Interviewer: The target is 4-oxalocrotonate tautomerase from Branchiibius: MPLIEVSVIQDVFTPQQKQEIIGRLTEAMVQVEGENMRPVTWCVVREVASGDWGIAGNPLSTADVKALAAGAGV

The starting minibinder is: GLPAFTIRIETFDAKSDTDKTIDEMYADAEKNGVIPPDSPYTLEEMKAAAKKWREENKDKGDGKVRTFDLAFPASSLNLDDIADAVKAAAAQ

This is the structural model for those sequences.
């Protein structure tokens, strides 16, 4: 039985985008494992509060992520 | 770039200690009245499918959880690419 855990910084995705993530990742798993796995596939989206995602002791905020994504231009 | 999005995929067999965790997840969903959005299945159908799967597979597997971890930077947040990475990891 698959459990897909997604961790993302708060408000990086809209509620609609998070629902799309759940659908898309569940479908990806079913395409590999077969349709009988669909009803036993879990997908959980966990938000980490802005500023609670750290690397090297430095917090990363929602604003930082959005600026990096906008800088990528895609 | 700095990771801003992670996915952990855990796959359980019927001998896994995480079968209790899966049963607790279904029990919590029932207790809290939560039905997964856009599910083609009811909570009762999902519980029945999980019970059937565990019964059909109880003598199979090695009792190990398989874990795959993926990380994506903010500059690479593309849902098609993320879904493809999940498919590739699950196929391992």
């Amino acid at each position: 039985m698959p459990l897909i855990e997604v961790s993302v910084i708060q408000d990086v995705f809209t509620p609609q985008q998070k629902q799309e993530i759940i659908g898309r990742l569940t479908e990806a798993m079913v395409q590999v494992e077969g349709e009988n796995m669909r009803p036993v596939t879990w997908c959980v989206v966990r938000e980490v509060a802005s500023g609670d995602w750290g690397i090297a002791g430095n917090p990363l905020s929602t604003a930082d992520v959005k600026a990096l994504a906008a800088g990528a231009g895609v | 770039g700095l990771p801003a999005f992670t996915i952990r995929i855990e796959t359980f067999d019927a001998k896994s200690d995480t079968d209790k965790t899966i049963d607790e997840m279904y029990a919590d969903a029932e207790k809290n009245g939560v039905i997964p959005p856009d599910s083609p299945y009811t909570l009762e159908e999902m519980k029945a499918a999980a019970k059937k799967w565990r019964e059909e597979n109880k003598d199979k597997g090695d009792g190990k959880v398989r874990t795959f971890d993926l990380a994506f930077p903010a500059s690479s947040l593309n849902l098609d690419d993320i879904a493809d990475a999940v498919k590739a990891a699950a196929a391992q």

Designer: All structures and effects here are computed rather than measured, with outcomes drawn from comparing modelled interfaces.

Interviewer: What does A4→I/T11→E do in the binder's first strand?

Designer: Predicted binding is improved, making this mutant the incumbent, the design to build on. I4 keeps alanine's contact with target V65. E11 rests against target P2, which threonine only grazed, despite lying near the negative target E33.

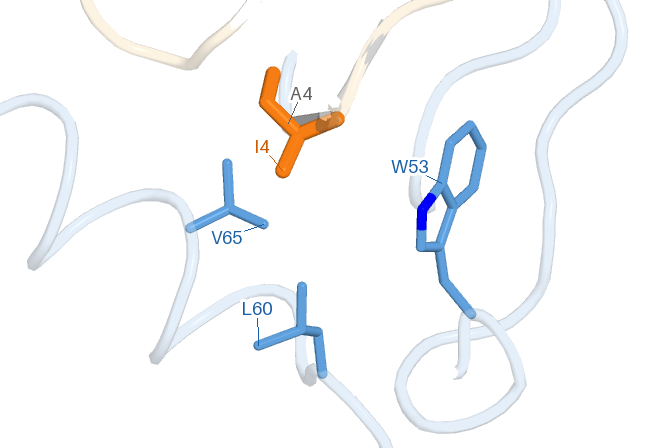
A4→I beside target W53, L60 and V65, with the old side chain gray, the new orange and target residues blue. The close-ups each come from a single predicted structure, whose polar contacts are dashed; the description keeps to bonds found in a majority of the models.

Interviewer: And I7→V/N32→D?

Designer: Predicted binding is essentially unchanged, so the incumbent stays. On the strand, valine meets target L25, which isoleucine only brushed. Position 32, in the first helix, makes no lasting contact either way.

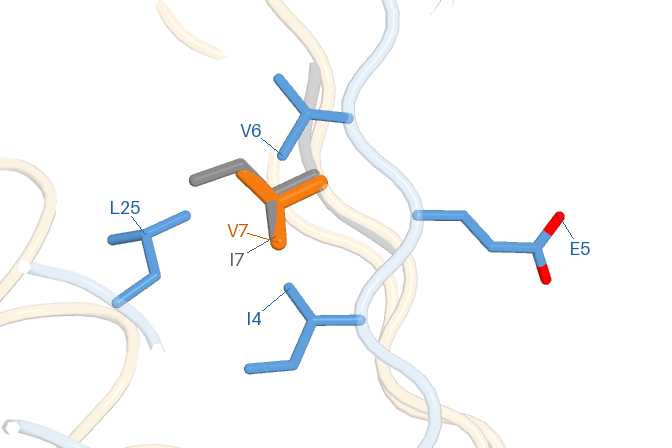
I7→V among target I4, E5, V6 and L25.

Interviewer: What about M25→A/W53→L, in the first two helices?

Designer: This mutant is predicted to bind worse. Alanine loses methionine's contacts with target L3 and W42, while leucine keeps target M37 but trades M1 for V40. The smaller side chains probably cover this hydrophobic patch less well.

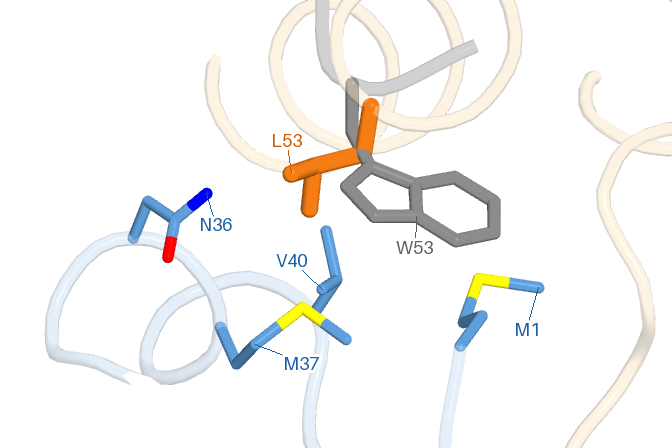
Binder W53→L near target M1, N36, M37 and V40.

Interviewer: How does T6→R/R8→N/Y26→L/A29→M fare?

Designer: Predicted binding is reduced. Both strand positions keep their backbone hydrogen bonds, but R6 loses threonine's contact with target W53. In the first helix, L26 still touches target W42 and M29 joins it, apparently without compensating.

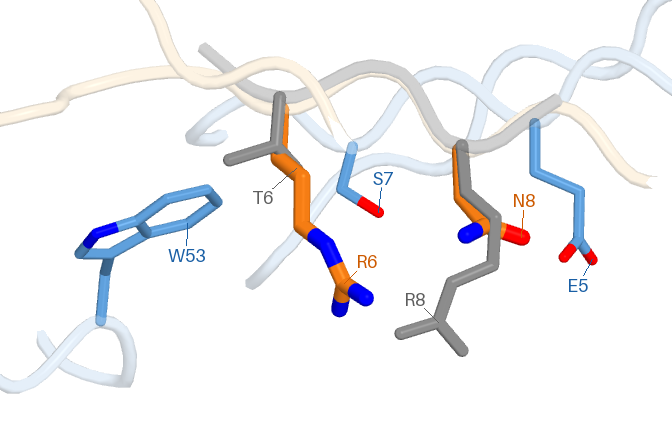
T6→R/R8→N opposite target E5, S7 and W53.

Interviewer: And P3→I/I4→L/D80→Y/A90→Y?

Designer: It is predicted to bind worse. Near the N-terminus, positions 3 and 4 keep their partners. In the third helix, Y90 adds target E33, while Y80 replaces a salt bridge to target R24 with hydrogen bonding and packing. Losing that charge pair may contribute.

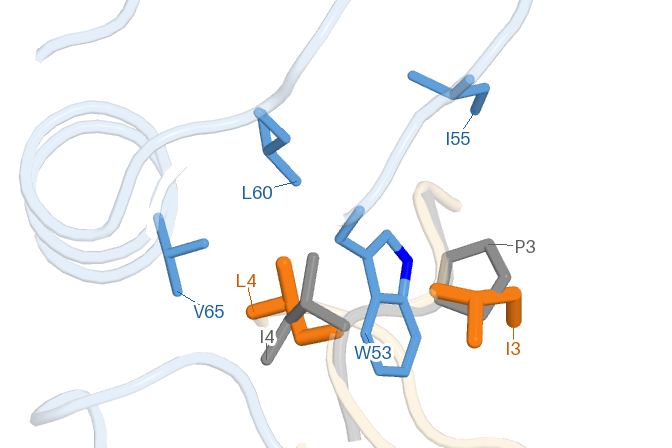
P3→I/I4→L beside target W53, I55, L60 and V65.

Interviewer: What happens with I7→R/F12→I/N32→M/L79→M?

Designer: Predicted binding is sharply reduced. The binder cannot be placed reliably, so its new contacts are unknown. I7 lay near target I4, V6 and L25, a nonpolar setting that plausibly resists arginine, though the other mutations could share the blame.

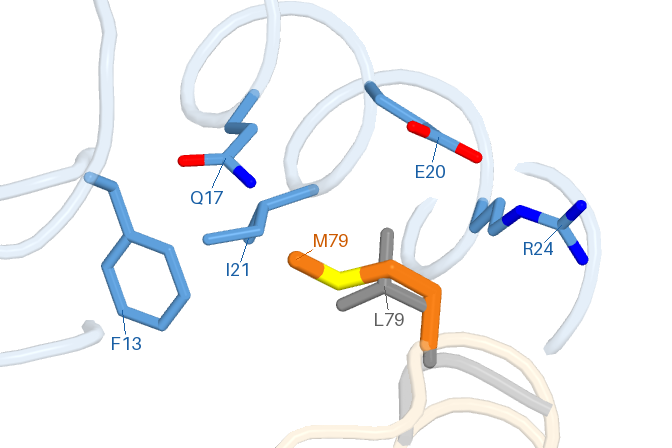
L79→M with target F13, Q17, E20, I21 and R24.

Interviewer: What of I4→A/F5→M/D17→L/I35→R?

Designer: This mutant is predicted to bind better and becomes the incumbent. In a loop, L17 reaches target M1, which aspartate did not, perhaps extending the hydrophobic cover. M5 retains phenylalanine's contacts with target V6, V8 and F13, the restored A4 still meets target V65, and loop position 35 stays unengaged. No mutation can be credited alone.

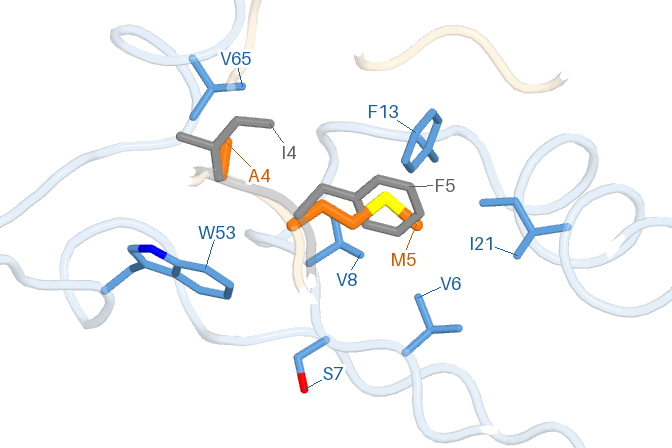
I4→A/F5→M near target V6, V8, F13 and V65.

Interviewer: And F12→L/I82→T?

Designer: Predicted binding stays level, and the incumbent stands. L12 keeps the strand's backbone bond to target M1, while its packing shifts from target L3 to M1. Position 82, in the third helix, still only skims target L25.

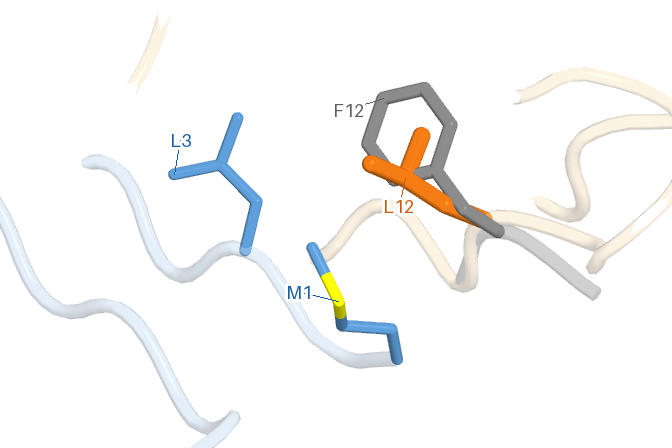
F12→L beside target M1 and L3.

Interviewer: How about T6→E/E10→Q/F12→Q/Y26→E?

Designer: Predicted binding is about the same, so these are set aside. Q10 removes a like-charge pairing with target E5, but Q12 loses packing against target L3, and E26 largely lets go of target W42. The backbone bonds survive, and gains and losses may cancel.

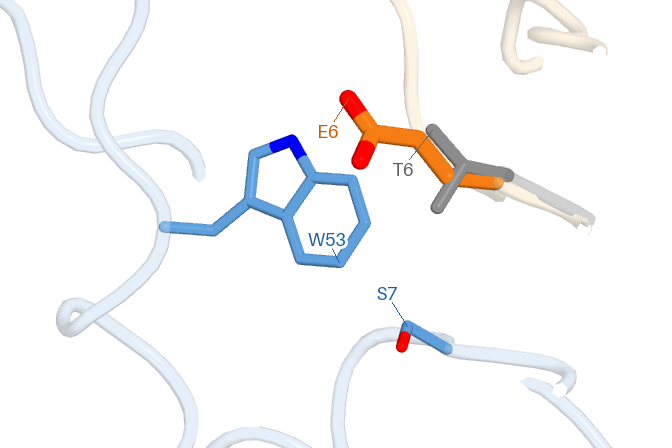
T6→E next to target S7 and W53.

Interviewer: What does E10→F/L79→F do?

Designer: It leaves predicted binding unchanged and is not kept. F10 lies against target L3 and E5 without glutamate's repulsion. In the third helix, F79 adds target Q17 to leucine's contacts. The extra packing brings no evident benefit.

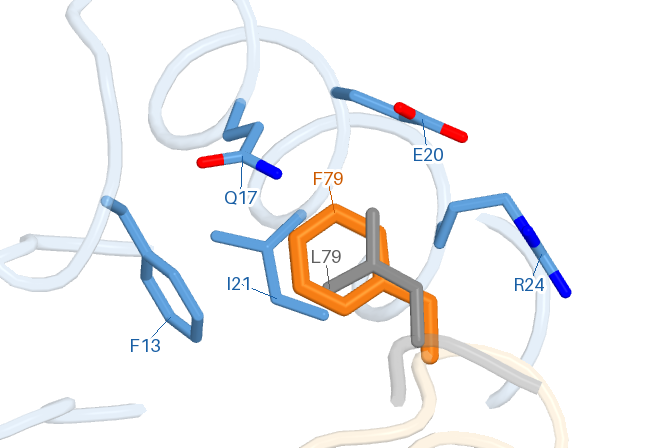
L79→F among target F13, Q17, E20, I21 and R24.

Interviewer: And P36→S/P40→E/D59→E/F68→R?

Designer: Predicted binding is improved, giving a new incumbent. These positions, in loops and the second strand, have no stable target contact before or after. Elsewhere, binder E11 gains a hydrogen bond to the target M1 backbone, while some packing on target I4 and P39 disappears. The contacts don't clearly explain the gain.

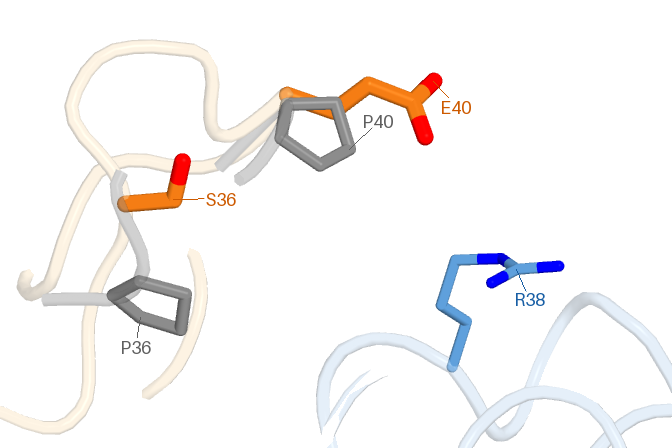
P36→S/P40→E with target R38.

Interviewer: What about V65→P/T67→V, in the binder's second strand and the loop before it?

Designer: There is no real change in predicted binding, so the incumbent remains. Neither position engages the target in either form.

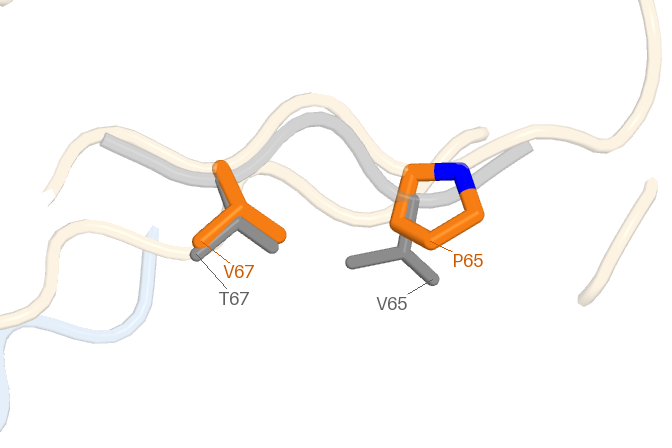
Binder V65→P/T67→V, with no target residue close enough to draw.

Interviewer: How does L2→F/I7→L/E10→H/E11→Q turn out?

Designer: Predicted binding is reduced. F2 keeps the loop's contact with target I55, L7 adds target L25, and H10 hydrogen-bonds to target E5. Q11 bonds to target E33 but releases M1 and P2, and binder I9 loses target M29. Those losses may outweigh the charge relief.

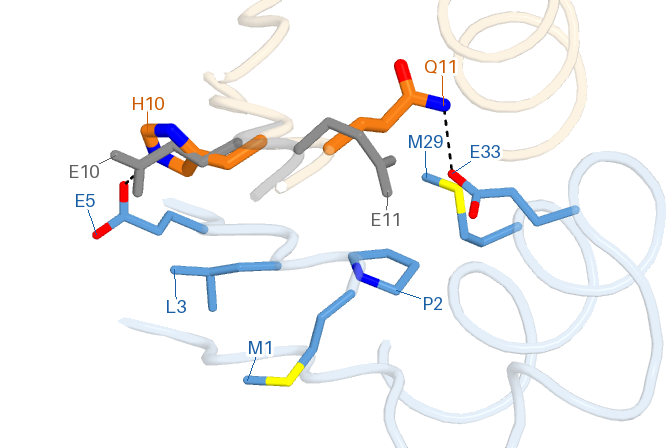
E10→H/E11→Q near target M1, P2, L3, E5 and E33.

Interviewer: And A4→D/I7→M?

Designer: This pair is predicted to bind worse. D4 still touches target V65, but puts a charge against a nonpolar side chain. M7 adds target L25, and binder I9 again loses target M29. Either mutation could be responsible.

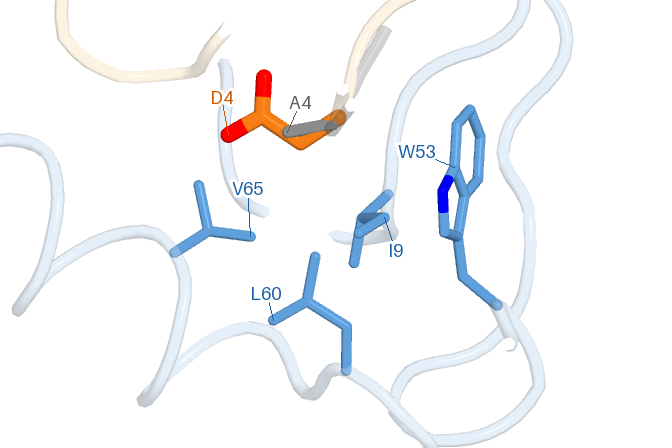
A4→D among target I9, W53, L60 and V65.

Interviewer: What comes of R8→N/I9→M/V34→W/L79→K?

Designer: Predicted binding is reduced. N8 keeps its backbone bond, and loop residue W34 newly reaches target L3, W42 and V44. However, M9 loosens contact with target M29, and K79 gives up target F13 while forming a salt bridge with target E20. The lost hydrophobic contacts may matter more.

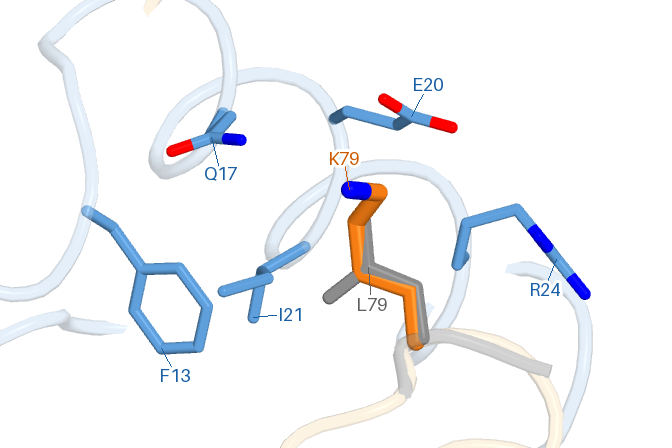
L79→K beside target F13, E20 and I21.

Interviewer: And L2→S/E10→M/W53→I/I82→W?

Designer: The mutant is predicted to bind worse. S2 retains target I55, M10 adds packing against target L3, and W82 reaches target F13 and I21. But I53 trades target M1 and M37 for V40. Both replacements of binder W53 lose target M1, suggesting the large ring matters.

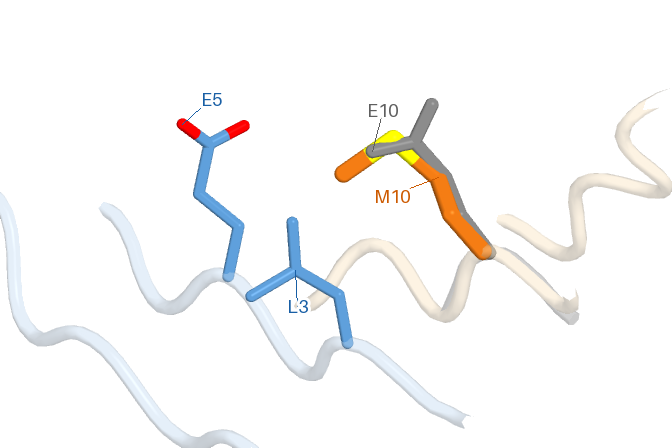
E10→M opposite target L3 and E5.

Interviewer: What about V34→I/M46→F/L79→F/A90→K?

Designer: Predicted binding is effectively unchanged, and the incumbent holds. I34 newly meets target I22 and V45, and F46, in the second helix, covers target P39, V40 and W42, where methionine hardly reached. F79 adds target Q17, and K90 forms a salt bridge with target E33. Why these additions don't help is unclear.

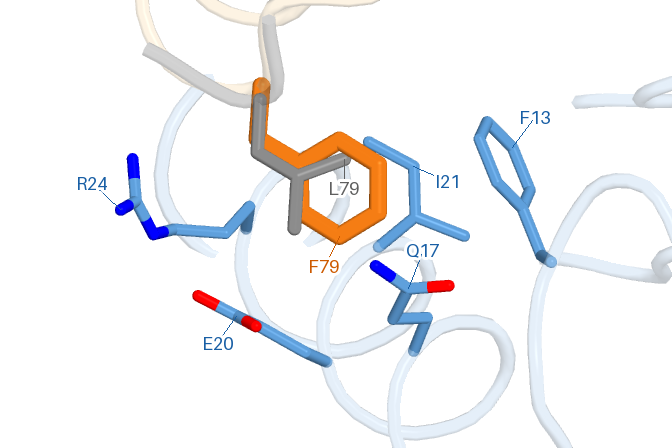
L79→F near target F13, Q17, E20, I21 and R24.

Interviewer: Which design is best overall?

Designer: It carries F5→M/T11→E/D17→L/I35→R/P36→S/P40→E/D59→E/F68→R and is predicted to bind far better than the start, with a confidently modelled interface: GLPAMTIRIEEFDAKSLTDKTIDEMYADAEKNGVRSPDSEYTLEEMKAAAKKWREENKEKGDGKVRTRDLAFPASSLNLDDIADAVKAAAAQ

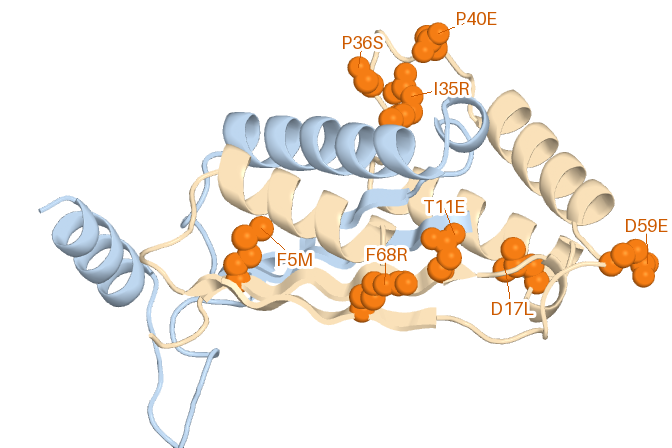
The final complex, with the target pale blue, the binder pale orange and side chains differing from the start as orange spheres.

Interviewer: What does this target want from a binder?

Designer: The predictions favor a strand whose positions 6, 8, 10 and 12 pair through the backbone with target S7, E5, L3 and M1. Along it, they favor alanine or isoleucine at 4, methionine or phenylalanine at 5, isoleucine or valine at 7, isoleucine at 9 and glutamate at 11. Large hydrophobic side chains at binder 17, 25 and 53 cover target M1, M37 and W42. In the third helix, leucine or phenylalanine suits 79, and D80 pairs with target R24.

They disfavor charge at binder 4, 7 or 79, shrinking 25 or 53, and losing the salt bridge at 80. Since the mutations always come in groups, each preference remains an inference.